User: The target is UPF0250 protein B1C78_07980: MSDEGIMQFPCRFPLKVMGPAVPEFSERVAEIVERHAPGTPDDAYSRRPSSGGRYLAITVVVEARSQAQLDALYRELNACELVTMVL

The starting antibody Fv, with each chain numbered sequentially, is: VH: QITLKESGPTLVKPTQTLTLTCTFSGFSATSSQFFVSWIRQPPGKALEWLALINILDKEYNNPSLKSRLTVTKDTSKNQVVLTMTNMDPVDTATYYCARLEGQAAFAYWGQGTLVTVSS VL: DIQMTQSPSSLSTSVGDRVTITCRASQGFDDDLAWYQQKPGKAPKLLIYEVSKLQSGVASRFSGSGSGTDFTFTISSLQPEDVATYFCQQLFRGEITFGQGTKLEIK

This is the structural model for those sequences.
């Protein structure tokens, strides 16, 4: 099967993580990303709060080295209680 | 080539449960980026999002319809199934399945199936 | 819950004219906003994603702009094949909302 775009590794892969605008959310996302993509620099992260400031979207561009790495990263983010959605 | 196709009954009586199946190809139900959604459109009216299911079977549902909706997937058959209870004539619509992209948009849609709810 | 209100509900104009359609969100988020074209009897077709990014294979006369709660879709020079209904769509906190649509016709 072929999906949208056959990935060539390594590549720069943007993922978006949405959740509450609390410090624990940002910290947990950074911990999970560091576990699966060690050395992701701070400037790979961008943050966009909702109107009213209760919700946060974090975009992080990771160096993706394999599909297995990305799958593990997505699964852990999706399993995190503070994460509303991962794209 | 990515495709999705809706199947199921075209006529349902009020109070019955609707079950629709989305059969897809060209992408895997085990992909970390798997997202399939159900969206409906009453004749001549706006699109209404119903539900979304991800790789880990997490459902996201339209809050106004949440109590009536269940979405499941069968990875071995490349299928996503919508179940909607207590159908009413106002639920008459074309039902689409579509893939949600990582950019938060629907680039791939099925052709849709019209479901009429009538006595 | 985010409501997406499109303006105008319908529009009739001439080939070659500039067309502008707006979409207003009841509250802002991270600008996950898309625009679709839908012709009768067909599924919607994605034109614009992430506010301003043109989907592959879509004509360059289509464009998008905006931020926060106010978003604009533009056809720079209307062509006969652009007769359709246009919808905006937003994703917010795992919930998806479509605008009510704008029917575009040619005089």
């Amino acid at each position: 099967m072929s999906d949208e775009g056959i990935m060539q590794f390594p590549c720069r892969f943007p993922l978006k993580v949405m959740g509450p605008a609390v410090p624990e959310f940002s910290e947990r996302v950074a911990e999970i990303v560091e576990r699966h993509a060690p050395g992701t620099p701070d400037d790979a992260y961008s943050r966009r709060p909702s109107s009213g400031g209760r919700y946060l979207a974090i975009t992080v561009v990771v160096e993706a080295r394999s599909q297995a790495q990305l799958d593990a990263l997505y699964r852990e983010l999706n399993a995190c209680e503070l994460v509303t959605m991962v794209l | 080539q990515i495709t999705l196709k809706e199947s199921g009954p075209t006529l349902v009586k009020p109070t019955q449960t609707l079950t629709l199946t989305c059969t897809f190809s060209g992408f895997s139900a085990t992909s970390s980026q798997f997202f399939v959604s159900w969206i409906r459109q009453p004749p001549g009216k706006a699109l209404e999002w119903l539900a979304l299911i991800n790789i880990l079977d997490k459902e996201y549902n339209n809050p106004s319809l949440k109590s009536r909706l269940t979405v499941t997937k069968d990875t071995s058959k490349n299928q996503v199934v919508l179940t909607m209870t207590n159908m009413d004539p106002v639920d008459t619509a074309t039902y689409y399945c579509a893939r949600l992209e990582g950019q938060a948009a629907f680039a791939y849609w099925g052709q849709g199936t019209l479901v009429t709810v009538s006595s | 819950d985010i409501q997406m209100t499109q303006s105008p509900s319908s529009l009739s104009t001439s080939v070659g004219d500039r067309v502008t359609i707006t979409c207003r969100a009841s509250q802002g988020f991270d600008d996950d906003l898309a625009w679709y074209q839908q012709k009768p009897g067909k599924a919607p077709k994605l034109l614009i994603y992430e506010v301003s990014k043109l989907q592959s294979g879509v004509a360059s006369r289509f464009s998008g702009s905006g931020s926060g709660t106010d978003f604009t879709f533009t056809i720079s020079s209307l062509q006969p094949e652009d007769v359709a209904t246009y919808f905006c769509q937003q994703l917010f906190r795992g919930e998806i909302t479509f605008g009510q649509g704008t029917k575009l016709e040619i005089k």

Advisor: None of these binders has been made or tested; the structures and binding effects are all predictions.

User: Does VH G26N make this a better binder?

Advisor: No, it is predicted to be no different. This CDR-H1 glycine has no stable target contact, and asparagine only grazes target G5. VL D30 gains a backbone hydrogen bond to target R48, but the starting design remains the incumbent.

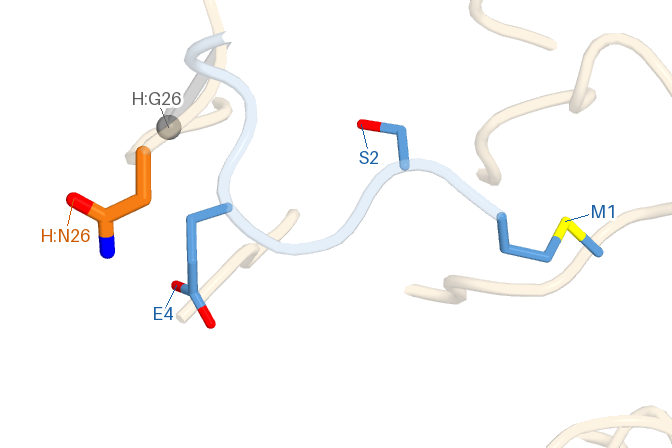
VH G26N near target M1, S2 and E4, with the old residue gray, the new one orange and target residues blue. Throughout, dashed lines are the polar contacts of just the one model drawn; only those that persist from model to model count as bonds in the text.

User: Does VH Y108I weaken or strengthen the grip?

Advisor: Neither, the modelled grip is essentially unchanged. The CDR-H3 tyrosine only brushes target E4 and isoleucine makes no lasting contact, so there seems little to lose.

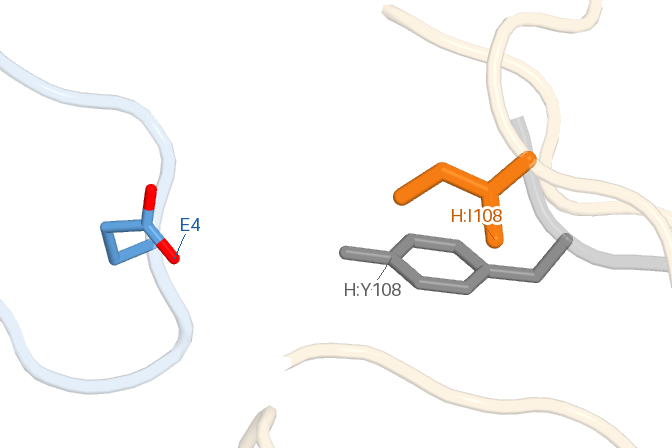
VH Y108I beside target E4.

User: Would VH Q33I count as affinity-maturing?

Advisor: No, predicted affinity stays flat. In CDR-H1, glutamine rests against target Y74, and isoleucine also reaches F13. Meanwhile VL D31 loses its salt bridge with target R48, perhaps offsetting the added hydrophobic contact.

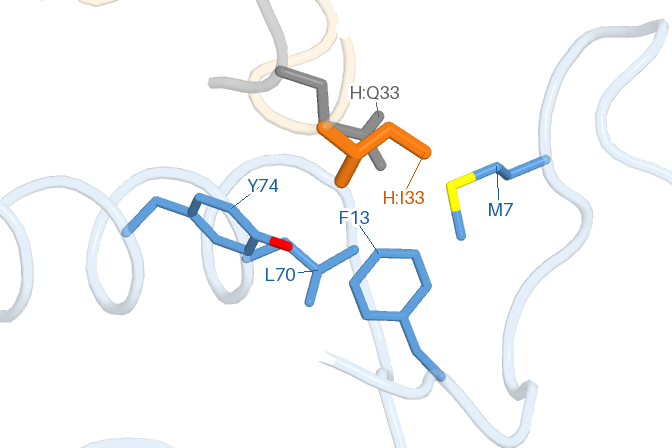
VH Q33I among target M7, F13, L70 and Y74.

User: Is the binder improved by VL F92T?

Advisor: It appears not; computed binding is about the same. The CDR-L3 phenylalanine lies against target S50, whereas the smaller threonine finds no stable partner. VL R93 also loses its hydrogen bond to target Y55, so both contacts look dispensable here.

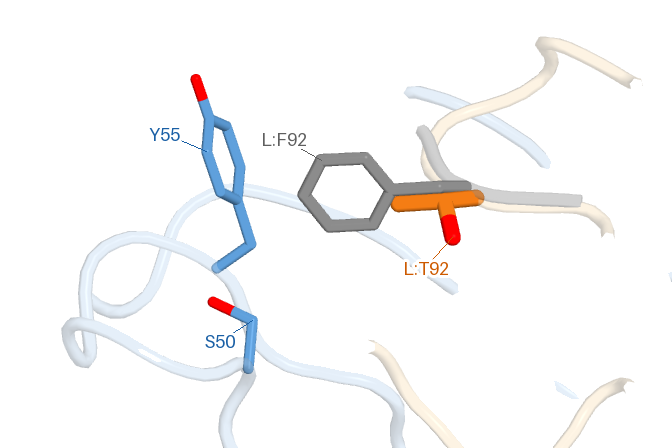
VL F92T near target S50 and Y55.

User: Can VH Q33L be regarded as beneficial?

Advisor: No, it is predicted to be inconsequential. Leucine keeps glutamine's contact with target Y74 and adds M7, F13 and L70. VL D32 settles against target K16, but VH S32 leaves target Y74. As with isoleucine, more hydrophobic contact from this position brings no evident advantage.

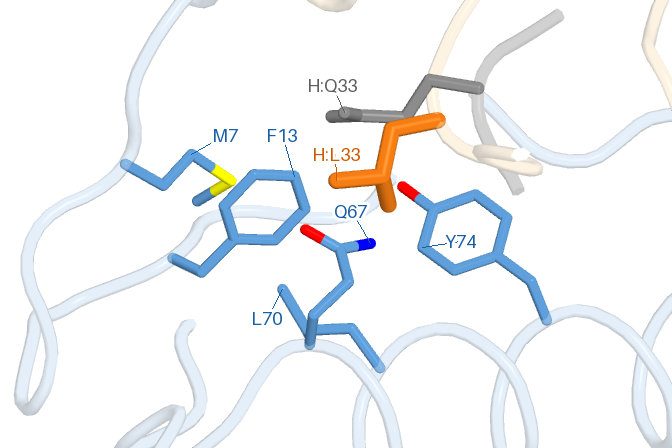
VH Q33L among target M7, F13, L70 and Y74.

User: Describe the change in predicted affinity from VH F27R.

Advisor: Predicted affinity holds steady. The CDR-H1 phenylalanine skims target D3, while arginine leans on target M1 in a shifted pose. VL D31 gains hydrogen bonds to target S51 and cedes the target R48 salt bridge to VL D32, while VL R93 parts from target Y55. These changes may cancel out.

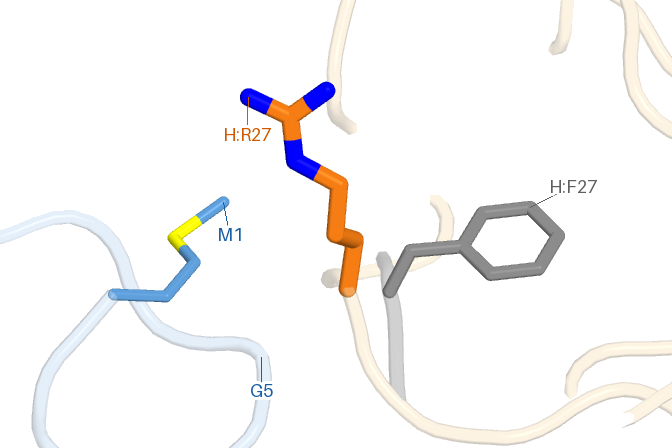
VH F27R near target M1 and G5, with the old binder laid onto the new pose.

User: Does VH F35D make a better binder?

Advisor: No, the prediction is a worse one. Both side chains reach from CDR-H1 to target L87, but the mutant's pose shifts. A likely reason is that aspartate must shed water to sit against a nonpolar leucine, a poor exchange for an aromatic ring. The incumbent keeps phenylalanine.

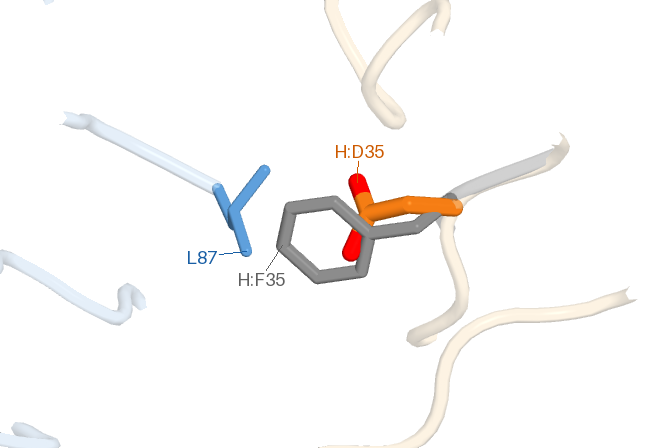
VH F35D beside target L87, with the old binder laid onto the new pose.

User: Does VH G102E loosen or tighten the grip?

Advisor: It loosens the predicted grip. The CDR-H3 glycine just reaches target L87, and glutamate grazes target F13, K16 and L87 without forming a salt bridge. Uncompensated charge or added bulk may outweigh a new hydrogen bond from VH S32 to target Q67. Glycine stays.

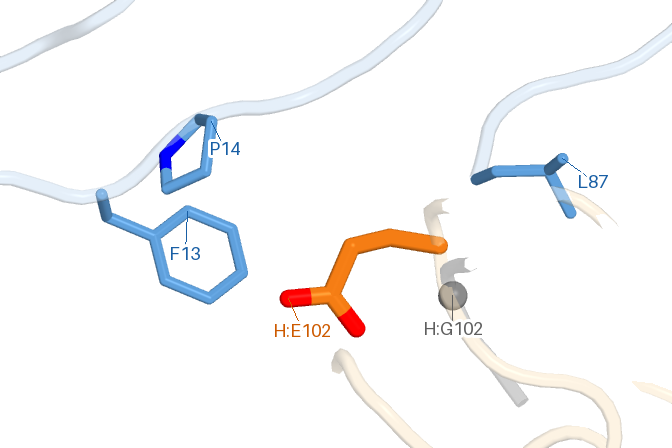
VH G102E near target F13, P14 and L87.

User: Would VH F27V mature affinity?

Advisor: No, computed affinity stays flat. Valine trades phenylalanine's faint contact with target D3 for packing against G5. The target R48 salt bridge moves from VL D31 to VL D32, the VL D30 backbone hydrogen-bonds to that arginine, and VL E50 pairs with target K16, all without evident net benefit.

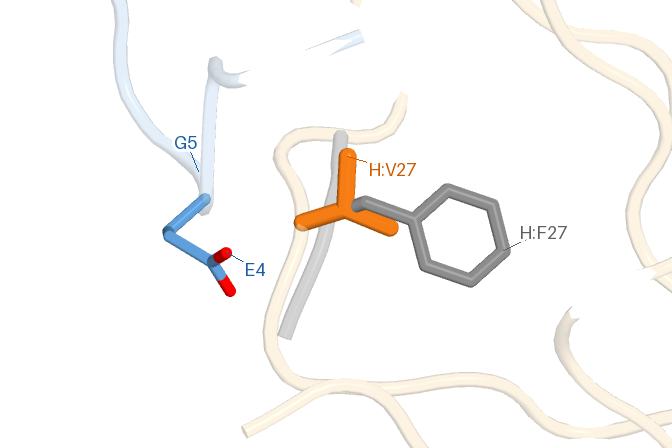
VH F27V near target E4 and G5, with the old binder laid onto the new pose.

User: Is the binder improved by VH N54D together with VH L56Y?

Advisor: It appears not; predicted binding hardly changes. In CDR-H2, aspartate brushes target N78 just as asparagine does. Tyrosine keeps leucine's contact with target R75, hydrogen-bonds to its backbone and extends to N78. Neither substitution's effect can be separated out, and the starting design is still the incumbent.

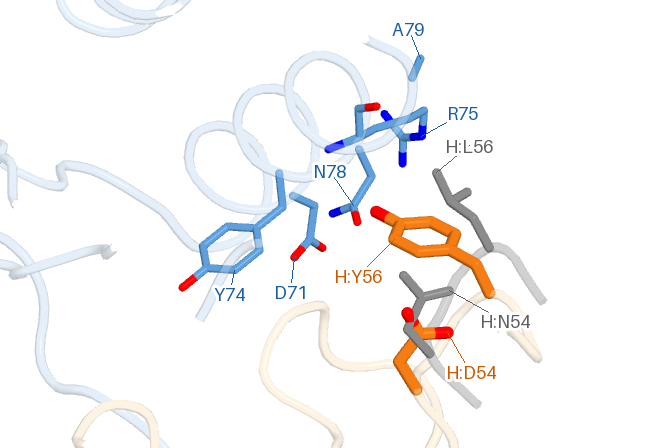
VH N54D and VH L56Y near target Y74, R75 and N78.

User: Can VL D30Q be regarded as beneficial for engaging the target?

Advisor: Yes, it is predicted to be beneficial, and this mutant becomes the incumbent. In CDR-L1, aspartate rests only against target R48. Glutamine also spreads over target P49, S50, Y55 and A57, hydrogen-bonding to the Y55 backbone and, through its own backbone, to R48.

VL D32 takes over the target R48 salt bridge from VL D31, and VL E50 pairs with target K16. Those bridges and the backbone bond to R48 also appear with VH F27V, so the longer, neutral side chain's reach along the target strands is the likelier cause.

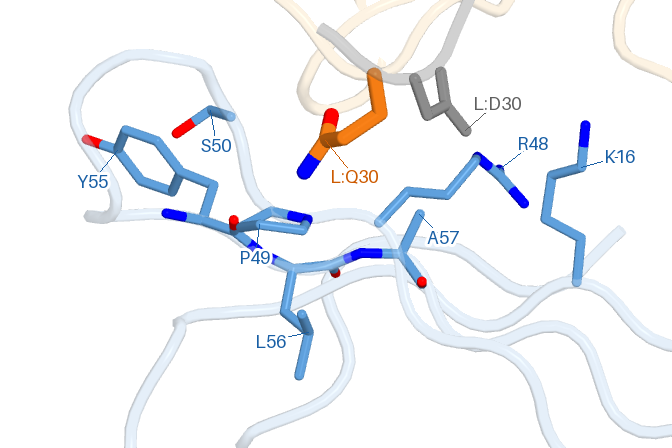
VL D30Q among target R48, P49, S50, Y55 and A57.

User: Describe how VH G102D changes the new incumbent's predicted affinity.

Advisor: Predicted affinity falls, so glycine stays. It lightly touches target K16 and L87, whereas aspartate presses against L87 and the pose shifts. VH T30 and VL Q30 gain contacts, but VH L56 leaves target N78, and VH E101 and Q103 leave target M1. Like glutamate, aspartate probably brings unwelcome charge or bulk to a nonpolar spot.

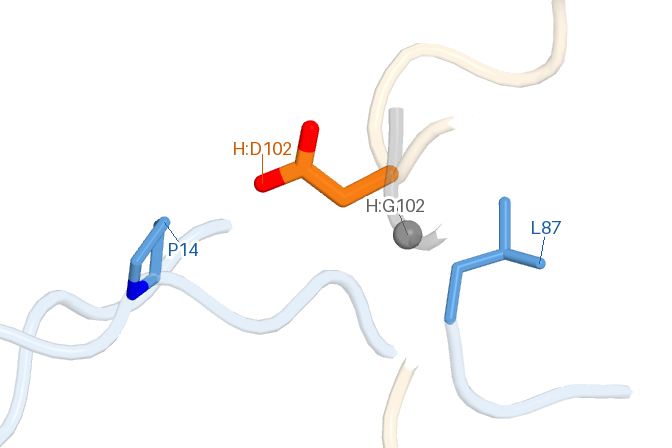
VH G102D near target P14 and L87.

User: Does VH I55Y make the incumbent a better binder?

Advisor: Yes, it is predicted to, and it joins VL D30Q in the incumbent. The CDR-H2 isoleucine has no consistent contact, while tyrosine skims Y74, R75 and N78 on the target helix. VH Q33 gains packing against target Y74, and VH F35 against target M85 and V86. The tyrosine's light contacts explain little alone, so better seating of its neighbours may contribute.

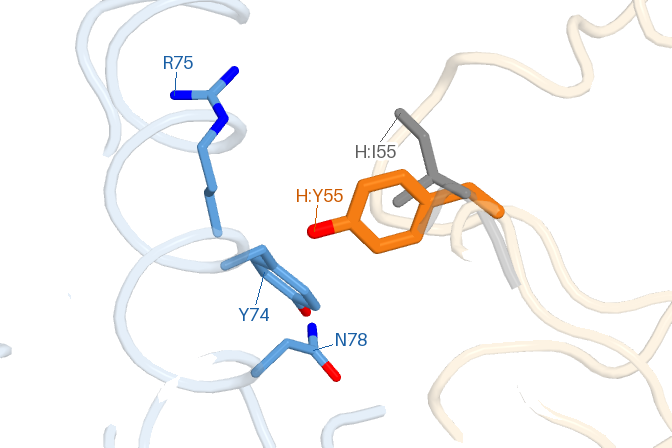
VH I55Y beside target Y74, R75 and N78.

User: Do VH S32V and VL R93L together weaken or strengthen the grip?

Advisor: They strengthen the modelled grip, and both enter the incumbent. In CDR-H1, serine hydrogen-bonds to target D71 and touches Y74, whereas valine nestles against target F13, L70 and Y74. In CDR-L3, leucine gives up arginine's hydrogen bond to target Y55 but keeps the packing and adds target T84.

VH Q33 now hydrogen-bonds to target Y74 and the P14 backbone, and meets L87. In exchange, VH F35 loses target V86, and VL D32's packing and VL E50's salt bridge with target K16 lapse. A better hydrophobic fit is plausible, but neither substitution can be credited alone.

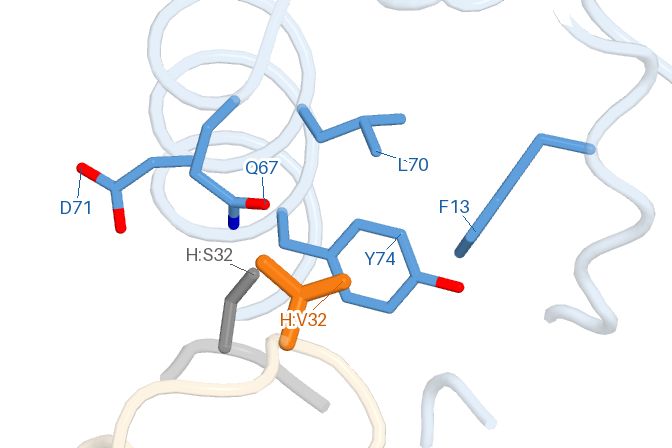
VH S32V among target F13, L70, D71 and Y74.

User: Would VH Y108F be considered affinity-maturing?

Advisor: No, expected affinity stays flat, and the incumbent stands. Tyrosine merely grazes target S2 and phenylalanine has no persistent contact, again suggesting a peripheral position.

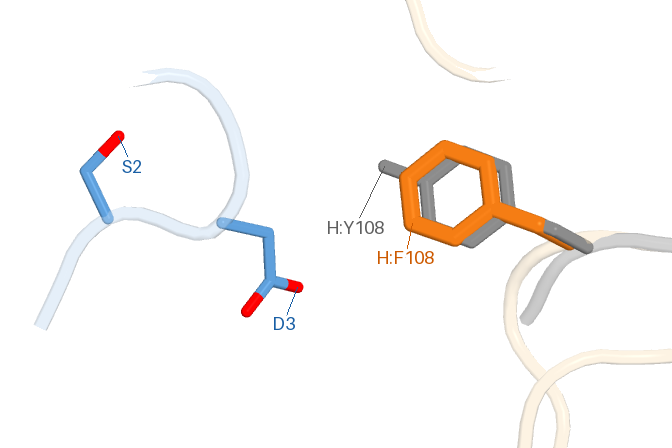
VH Y108F near target S2 and D3.

User: Which design is best overall?

Advisor: The one carrying VL D30Q, VH I55Y, VH S32V and VL R93L, predicted to bind far better than the start: VH: QITLKESGPTLVKPTQTLTLTCTFSGFSATSVQFFVSWIRQPPGKALEWLALINYLDKEYNNPSLKSRLTVTKDTSKNQVVLTMTNMDPVDTATYYCARLEGQAAFAYWGQGTLVTVSS VL: DIQMTQSPSSLSTSVGDRVTITCRASQGFQDDLAWYQQKPGKAPKLLIYEVSKLQSGVASRFSGSGSGTDFTFTISSLQPEDVATYFCQQLFLGEITFGQGTKLEIK

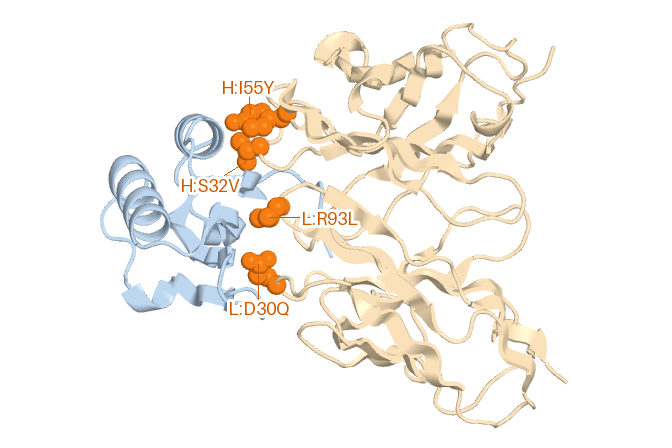
The whole final complex, with the target pale blue, the binder pale orange and side chains that differ from the start as orange spheres.

User: What does this target want from a binder?

Advisor: Along the target strands, the predictions favor a neutral amide, VL Q30, reaching target R48 and the Y55 backbone, beside an acid, VL D32, pairing with target K16 and R48. Target M85 and L87 suit hydrophobic cover, supplied by VH F35 with help from VL L91.

At the helix they favor a polar aromatic, VH Y55, which in the confidently modelled final interface lies against target Y74 and hydrogen-bonds to D71. Nonpolar VH V32 and VL L93 are favored as a pair, the first against target F13, L70 and Y74, the second against target Y55 and T84. VH Q33 adds hydrogen bonds, though the starting design tolerates hydrophobic residues there.

The substitutions at VH 26, 27 and 108, facing the target's N-terminus, offer no predicted gain. Above all, the predictions favor keeping acidic side chains away from target L87, with an aromatic ring at VH 35 and glycine at VH 102.